The binder covers a largely helical surface of ribosomal RNA large subunit methyltransferase H from Rhodopseudomonas palustris, where aromatic and aliphatic side chains form a patch bordered by charged and polar groups. Every structure and binding outcome described here is computed, with no experimental measurement behind it.

The target sequence is: MRLSVIAIGRLKQGPERELAERYRERFDETGRKLGFRGLEVHEIAESRARDVPTRMAEEAAAMVALVPERAMLVAMDERGQNLDSIGFAQKLAGWRDQSVPQTIFLIGGADGLSPELRRKAKLSVSFGAATWPHQMLRVMLLEQIYRAATILAGHPYHRA

The starting design is a 76-residue minibinder: GARELAQEIYDYFAPIVAAKKEEYPDDPDAMEALDAVDQFGERLFTMADHYTDSPEAKESGLYMFADLMQLFLDSI

The two are predicted to dock like this:
Amino acid sequence: MRLSVIAIGRLKQGPERELAERYRERFDETGRKLGFRGLEVHEIAESRARDVPTRMAEEAAAMVALVPERAMLVAMDERGQNLDSIGFAQKLAGWRDQSVPQTIFLIGGADGLSPELRRKAKLSVSFGAATWPHQMLRVMLLEQIYRAATILAGHPYHRA
Amino acid sequence: GARELAQEIYDYFAPIVAAKKEEYPDDPDAMEALDAVDQFGERLFTMADHYTDSPEAKESGLYMFADLMQLFLDSI
């Protein structure tokens, strides 16, 4: 199963981007033996439209253009299901075992994900009842994806 | 616990950030890096209080934020 992150907004060159890339690479290495075929990150520029509905529609159209018909969509949403690392790993393993070809994590812009993309998502996930800046959410998501791979591999990185 | 660790990390970086702001008040790249340290510093308590995972995974997340804060300081 392939994994992708589609995120609205670019990570600036610096510590956040470097750490996010490190977790992506570690996942590629660990996940290869677990039936995962890589993790890719796609950045989409934030809409410059002045009104919220137009910004959301432009960002949604750009995200949908990157989504294959058979993809499992996971929305990152503060109102989503609050999963711990074991629960998150179990979801990934379940979709892999069902022969899902690709799982895609969606990170919306400042206005959030469009209602259309939220409806297309099979699962919405939160990292607790909190709002995270997009730079932090991306690093946290990539760390959690790597942690899930370590749980499935029995690697000592995760300790409950 | 996690909130005590968040406070220890915050207390370590806060005086360093204050001193660096006085040393480089007219350097926009330094001020941007110091603002990033402050943003991660504020979110230490959000992670301790609201991040729903094992105690180890919370501590790992707090250390991840501390590592980012140190890397921002090292860029100055």

Its second and third helices lay Phe40, Arg43, Met64 and Phe65 across the patch, which includes target Trp132, Met136, Val139 and Met140. The loop between them meets target Ser85 and Arg147, while the end of the third helix rests on target Pro15 and Glu16.

The first trial, Ser54→Asp/Phe72→Tyr, ranks better than the start. In the binder's loop, Ser54 only grazes the target, whereas Asp54 lies against target Asp84 and hydrogen-bonds to Ser85. On the third helix, Tyr72 keeps the ring's contacts with target Pro15 and Glu16 and adds a hydrogen bond to the latter. Either new bond could account for the gain, and both substitutions enter the working design.

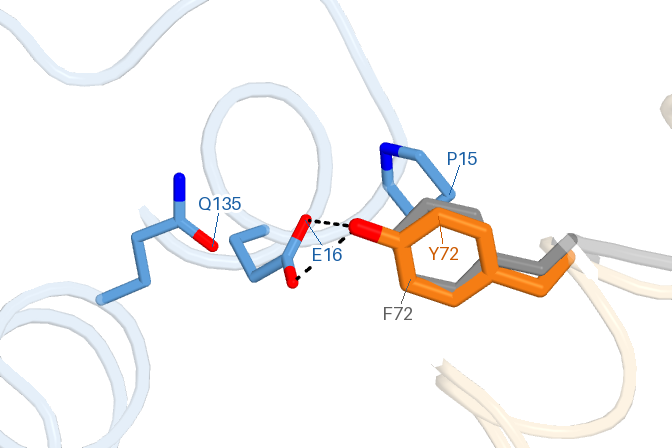
Phe72→Tyr is shown with the old side chain in gray, the new one in orange, and target Pro15, Glu16 and Gln135 in blue. Dashes in these pictures mark polar contacts in a single prediction; only those that persist from model to model count as bonds in the text.

Glu59→Arg leaves computed binding about the same and is not kept. Neither side chain at this third-helix position holds a lasting contact with the target, which probably explains why reversing the charge matters so little.

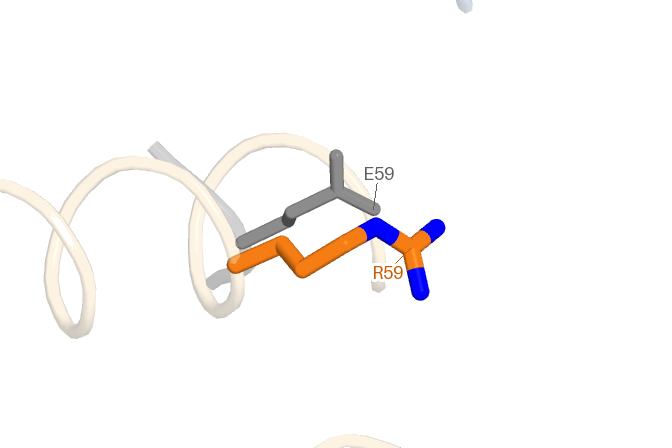
Glu59→Arg is shown with no target residue near enough to draw.

With Tyr51→Val, the modelled interaction gets weaker. From the second helix, tyrosine reaches target Phe127, Met140 and Gln144, hydrogen-bonding to the last. Valine touches only target Trp132 and seems too short to replace the ring and its hydroxyl, so Tyr51 stays.

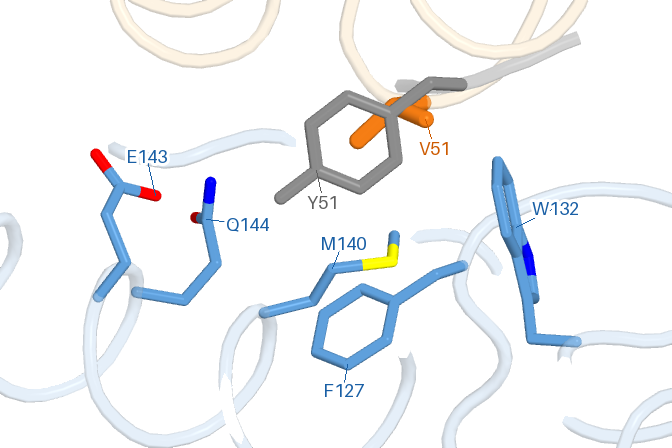
Tyr51→Val is shown among target Phe127, Trp132, Met140, Glu143 and Gln144.

The predicted effect of Glu32→Asp/Tyr72→Met is strongly negative. On the second helix, the shorter Asp32 loses the salt bridge to target Lys12. Met72 still lies against target Pro15 and Glu16 but lacks tyrosine's hydrogen bond. Both losses may contribute, although this trial cannot apportion them, and the pair is dropped.

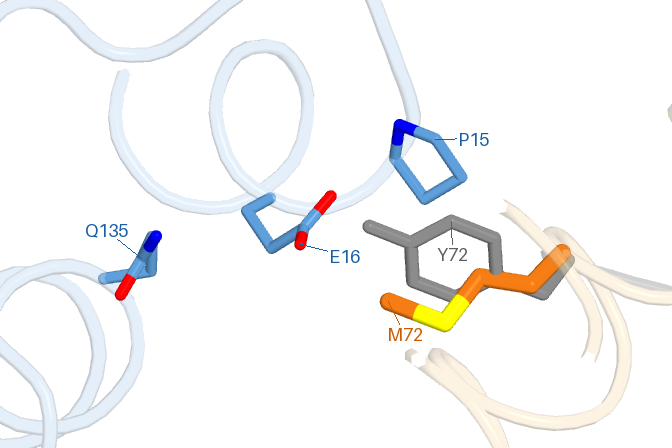
Tyr72→Met is shown beside target Pro15, Glu16 and Gln135.

Asp67→Ser/Leu71→Asn ranks far worse and is discarded. In the working design's third helix, Asp67 forms a salt bridge with target Arg159 and Leu71 rests on target Pro15. Removing a charge and a hydrophobic contact together is a plausible cause, but the variant cannot be placed reliably on the target, so its contacts are unknown.

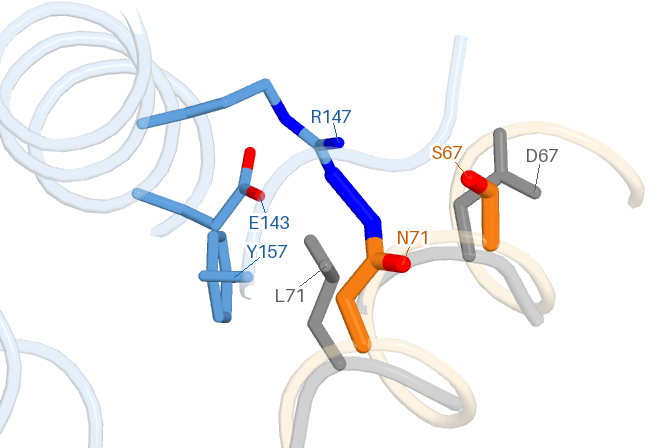
Asp67→Ser/Leu71→Asn is shown with target Glu143, Arg147 and Tyr157, the old binder overlaid on the new pose.

For His50→Leu/Met64→Trp, the predicted effect is roughly neutral. On the second helix, Leu50 replaces a marginal contact with a backbone hydrogen bond to target Gly128. On the third, Trp64 retains target Leu19, Val139 and Met140 but gives up Tyr23 and Glu143. Gains and losses may cancel, and the working design is unchanged.

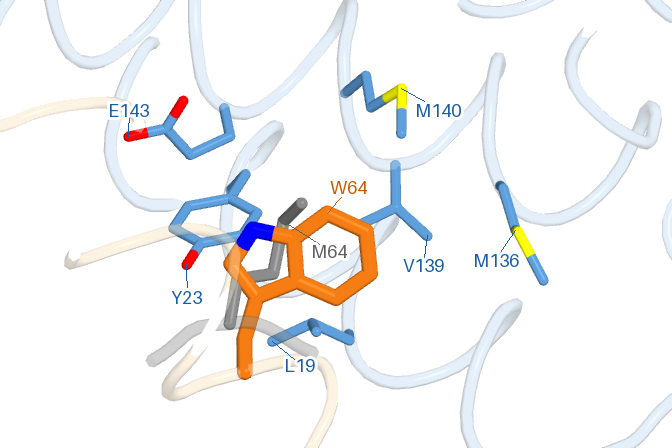
Met64→Trp is shown with target Leu19, Tyr23, Met136, Val139, Met140 and Glu143.

Computed binding goes down sharply with His50→Leu/Ser60→Phe, which is rejected. Ser60, on the third helix, hydrogen-bonds to target Glu143 and Arg147 and sits against Tyr157. Since Leu50 is tolerated in the preceding pair, suspicion falls on placing a bulky, nonpolar ring at this polar site, although the variant's position is too uncertain to confirm that.

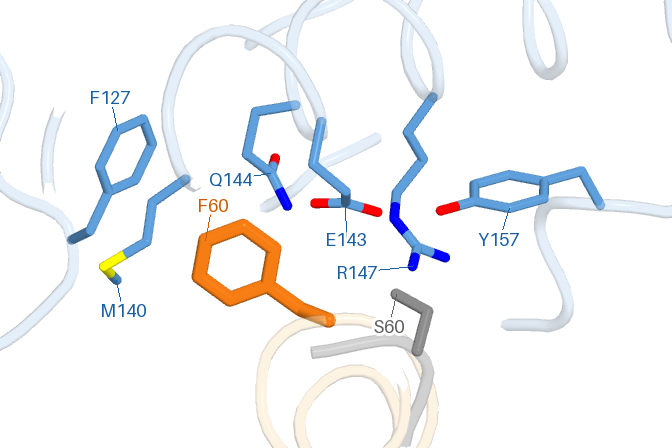
Ser60→Phe is shown with target residues including Glu143, Gln144, Arg147 and Tyr157.

Tyr63→Glu ranks about level with the working design and is not adopted. The third-helix tyrosine leans on target Arg159, whereas glutamate finds no stable partner despite its complementary charge. The salt bridge from binder Glu32 to target Lys12 also disappears, suggesting that it is not indispensable.

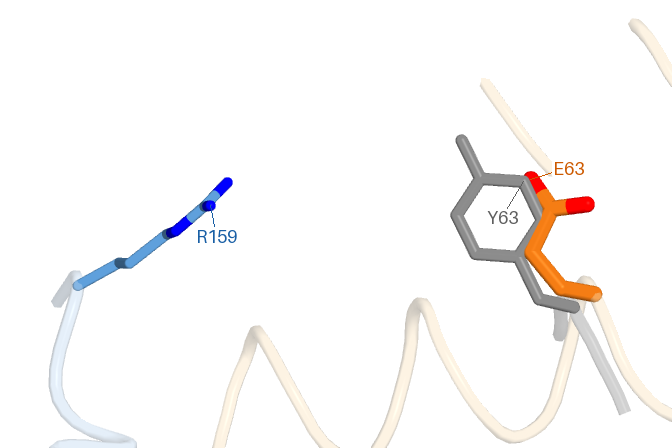
Tyr63→Glu is shown next to target Arg159.

Arg43→Leu/Asp67→Tyr is expected to reduce affinity greatly. Arg43 extends from the second helix along target Trp132, Pro133 and Met136 and hydrogen-bonds to the backbone of Thr131, which a leucine side chain cannot do. Tyr67 lacks the charge that pairs with target Arg159. No dependable arrangement of the complex emerges, so either substitution could be responsible, and neither is kept.

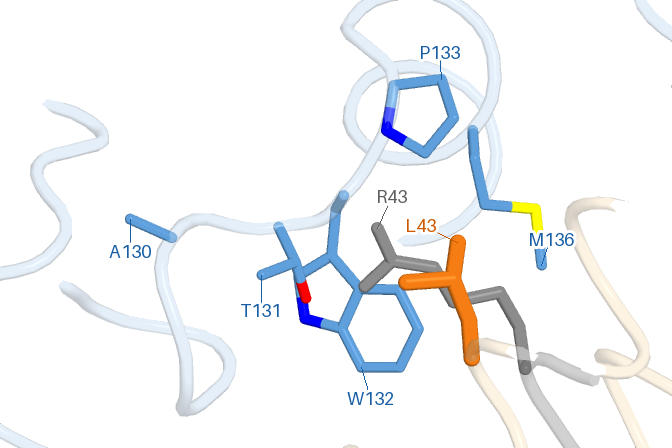
Arg43→Leu is shown with target Ala130, Thr131, Trp132, Pro133 and Met136.

The trial of Glu56→Ala/Met64→Leu has a negative predicted effect. In the loop, the backbone of Glu56 hydrogen-bonds to target Arg147, which Ala56 merely brushes. Leu64 holds target Tyr23, Val139 and Glu143 but loses Leu19 and Met140. The cost could arise at either site, and the pair is set aside.

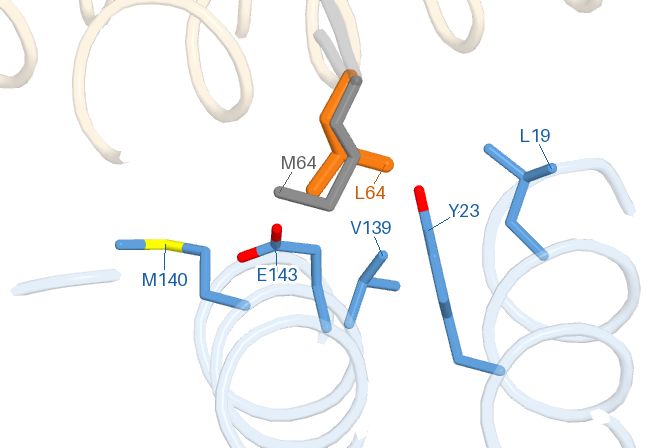
Met64→Leu is shown among target Leu19, Tyr23, Val139, Met140 and Glu143.

With Phe40→Tyr, the modelled interaction gets stronger. The second-helix ring remains against target Glu16 and Met136 and now also hydrogen-bonds to Glu16. The added hydroxyl probably gives the carboxylate a partner without sacrificing packing, and Tyr40 joins the working design.

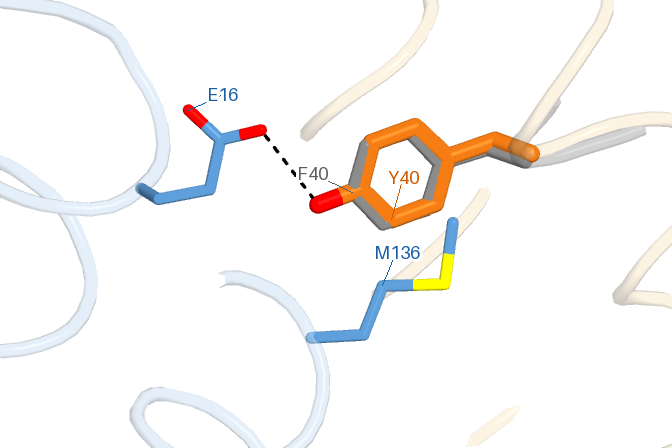
Phe40→Tyr is shown beside target Glu16 and Met136.

Tyr63→Gln/Met64→Phe sends computed binding far down and is not retained. Gln63 loses the contact with target Arg159, while Phe64 trades target Tyr23 for Leu19. Nearby, binder Ser60 parts from target Glu143 and Tyr157. A rigid ring at position 64 may disturb its surroundings, but earlier variants carrying Trp64 or lacking Tyr63 hold their rank, so the contacts do not fully explain so large a fall.

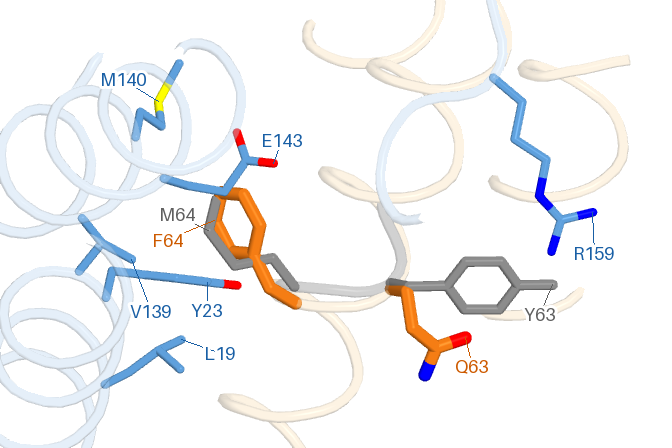
Tyr63→Gln/Met64→Phe is shown with target Leu19, Tyr23, Val139, Met140, Glu143 and Arg159.

Glu59→Arg, now in the presence of Tyr40, again makes no appreciable difference to the ranking. Neither residue engages the target consistently, and Glu59 remains.

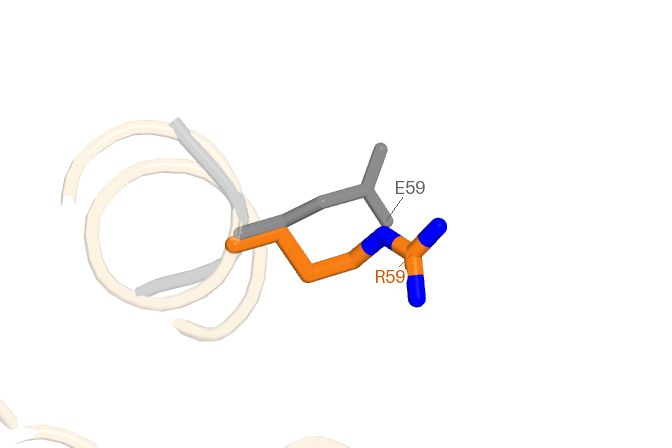
Glu59→Arg is shown alone, with no target residue within drawing range.

Ser60→Asn is expected to reduce affinity. Serine hydrogen-bonds to target Glu143 and touches Tyr157, whereas asparagine only rests against target Arg147. Taken with the phenylalanine variant, this suggests that the site needs small size as well as polarity, and Ser60 is preserved.

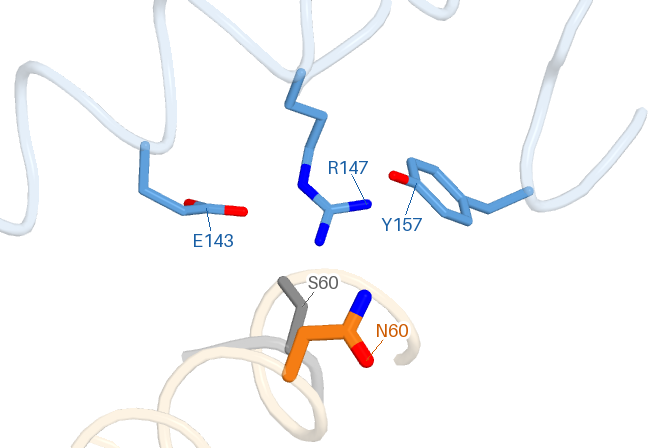
Ser60→Asn is shown with target Glu143, Arg147 and Tyr157.

Computed binding goes up slightly with Thr52→Lys/Met64→Leu, and both substitutions are kept. At the end of the second helix, Thr52 skims target Asn82, Leu83 and Asp84, while Lys52 has no persistent contact. Leu64 matches methionine's contacts with target Tyr23, Val139, Met140 and Glu143. Elsewhere, binder His50 gains target Phe127 and Gly128, and binder Tyr51 leaves target Phe127 and Met140 while gaining a hydrogen bond to Arg147. These shifts single out neither substitution, though they hint that Ala56 contributes to the earlier loss with Leu64.

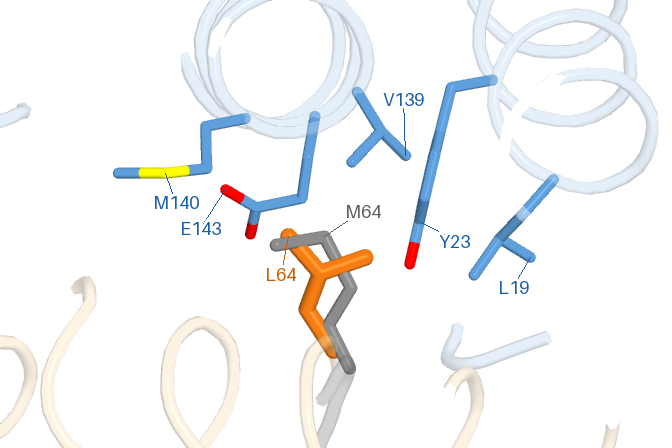
Met64→Leu is shown facing target Leu19, Tyr23, Val139, Met140 and Glu143.

The best design overall carries Phe40→Tyr/Thr52→Lys/Ser54→Asp/Met64→Leu/Phe72→Tyr. It ranks far better than the start, and its interface is predicted with confidence.

Its sequence is: GARELAQEIYDYFAPIVAAKKEEYPDDPDAMEALDAVDQYGERLFTMADHYKDDPEAKESGLYLFADLMQLYLDSI

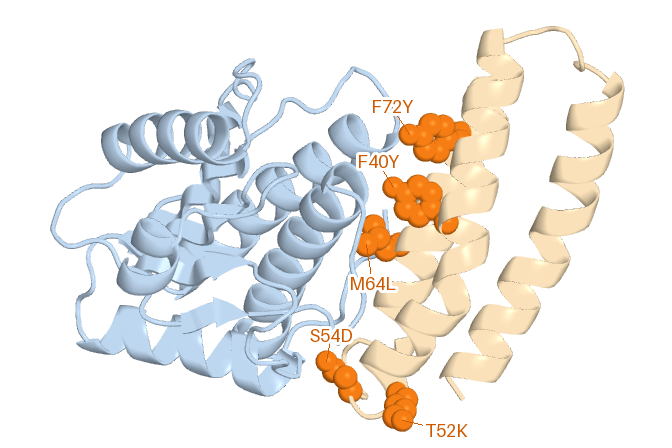
The whole final complex is shown with the target in pale blue, the binder in pale orange, and side chains that differ from the start as orange spheres.

Against this target, the predictions favor a hydrophobic centre edged with well-placed hydrogen bonds. Binder Arg43, Met47 and Phe65 cover target Trp132, while leucine or methionine at position 64 lies over target Tyr23, Val139 and Met140. At one edge, tyrosines at binder positions 40 and 72 combine packing with hydrogen bonds to target Glu16, a benefit isolated only for Tyr40. Elsewhere, single substitutions support tyrosine over valine at position 51 and a small, polar serine at position 60, beside target Glu143 and Arg147.

Paired substitutions give less direct support to binder Asp54 near target Ser85, Asp67 opposite target Arg159, Leu71 on target Pro15 and Glu32 reaching target Lys12. Binder positions 59 and 63 tolerate the single substitutions tried. The predictions disfavor enlarging Ser60, shrinking Tyr51 and removing several polar or packing contacts at once, and no variant with an aromatic ring at position 64 shows an advantage.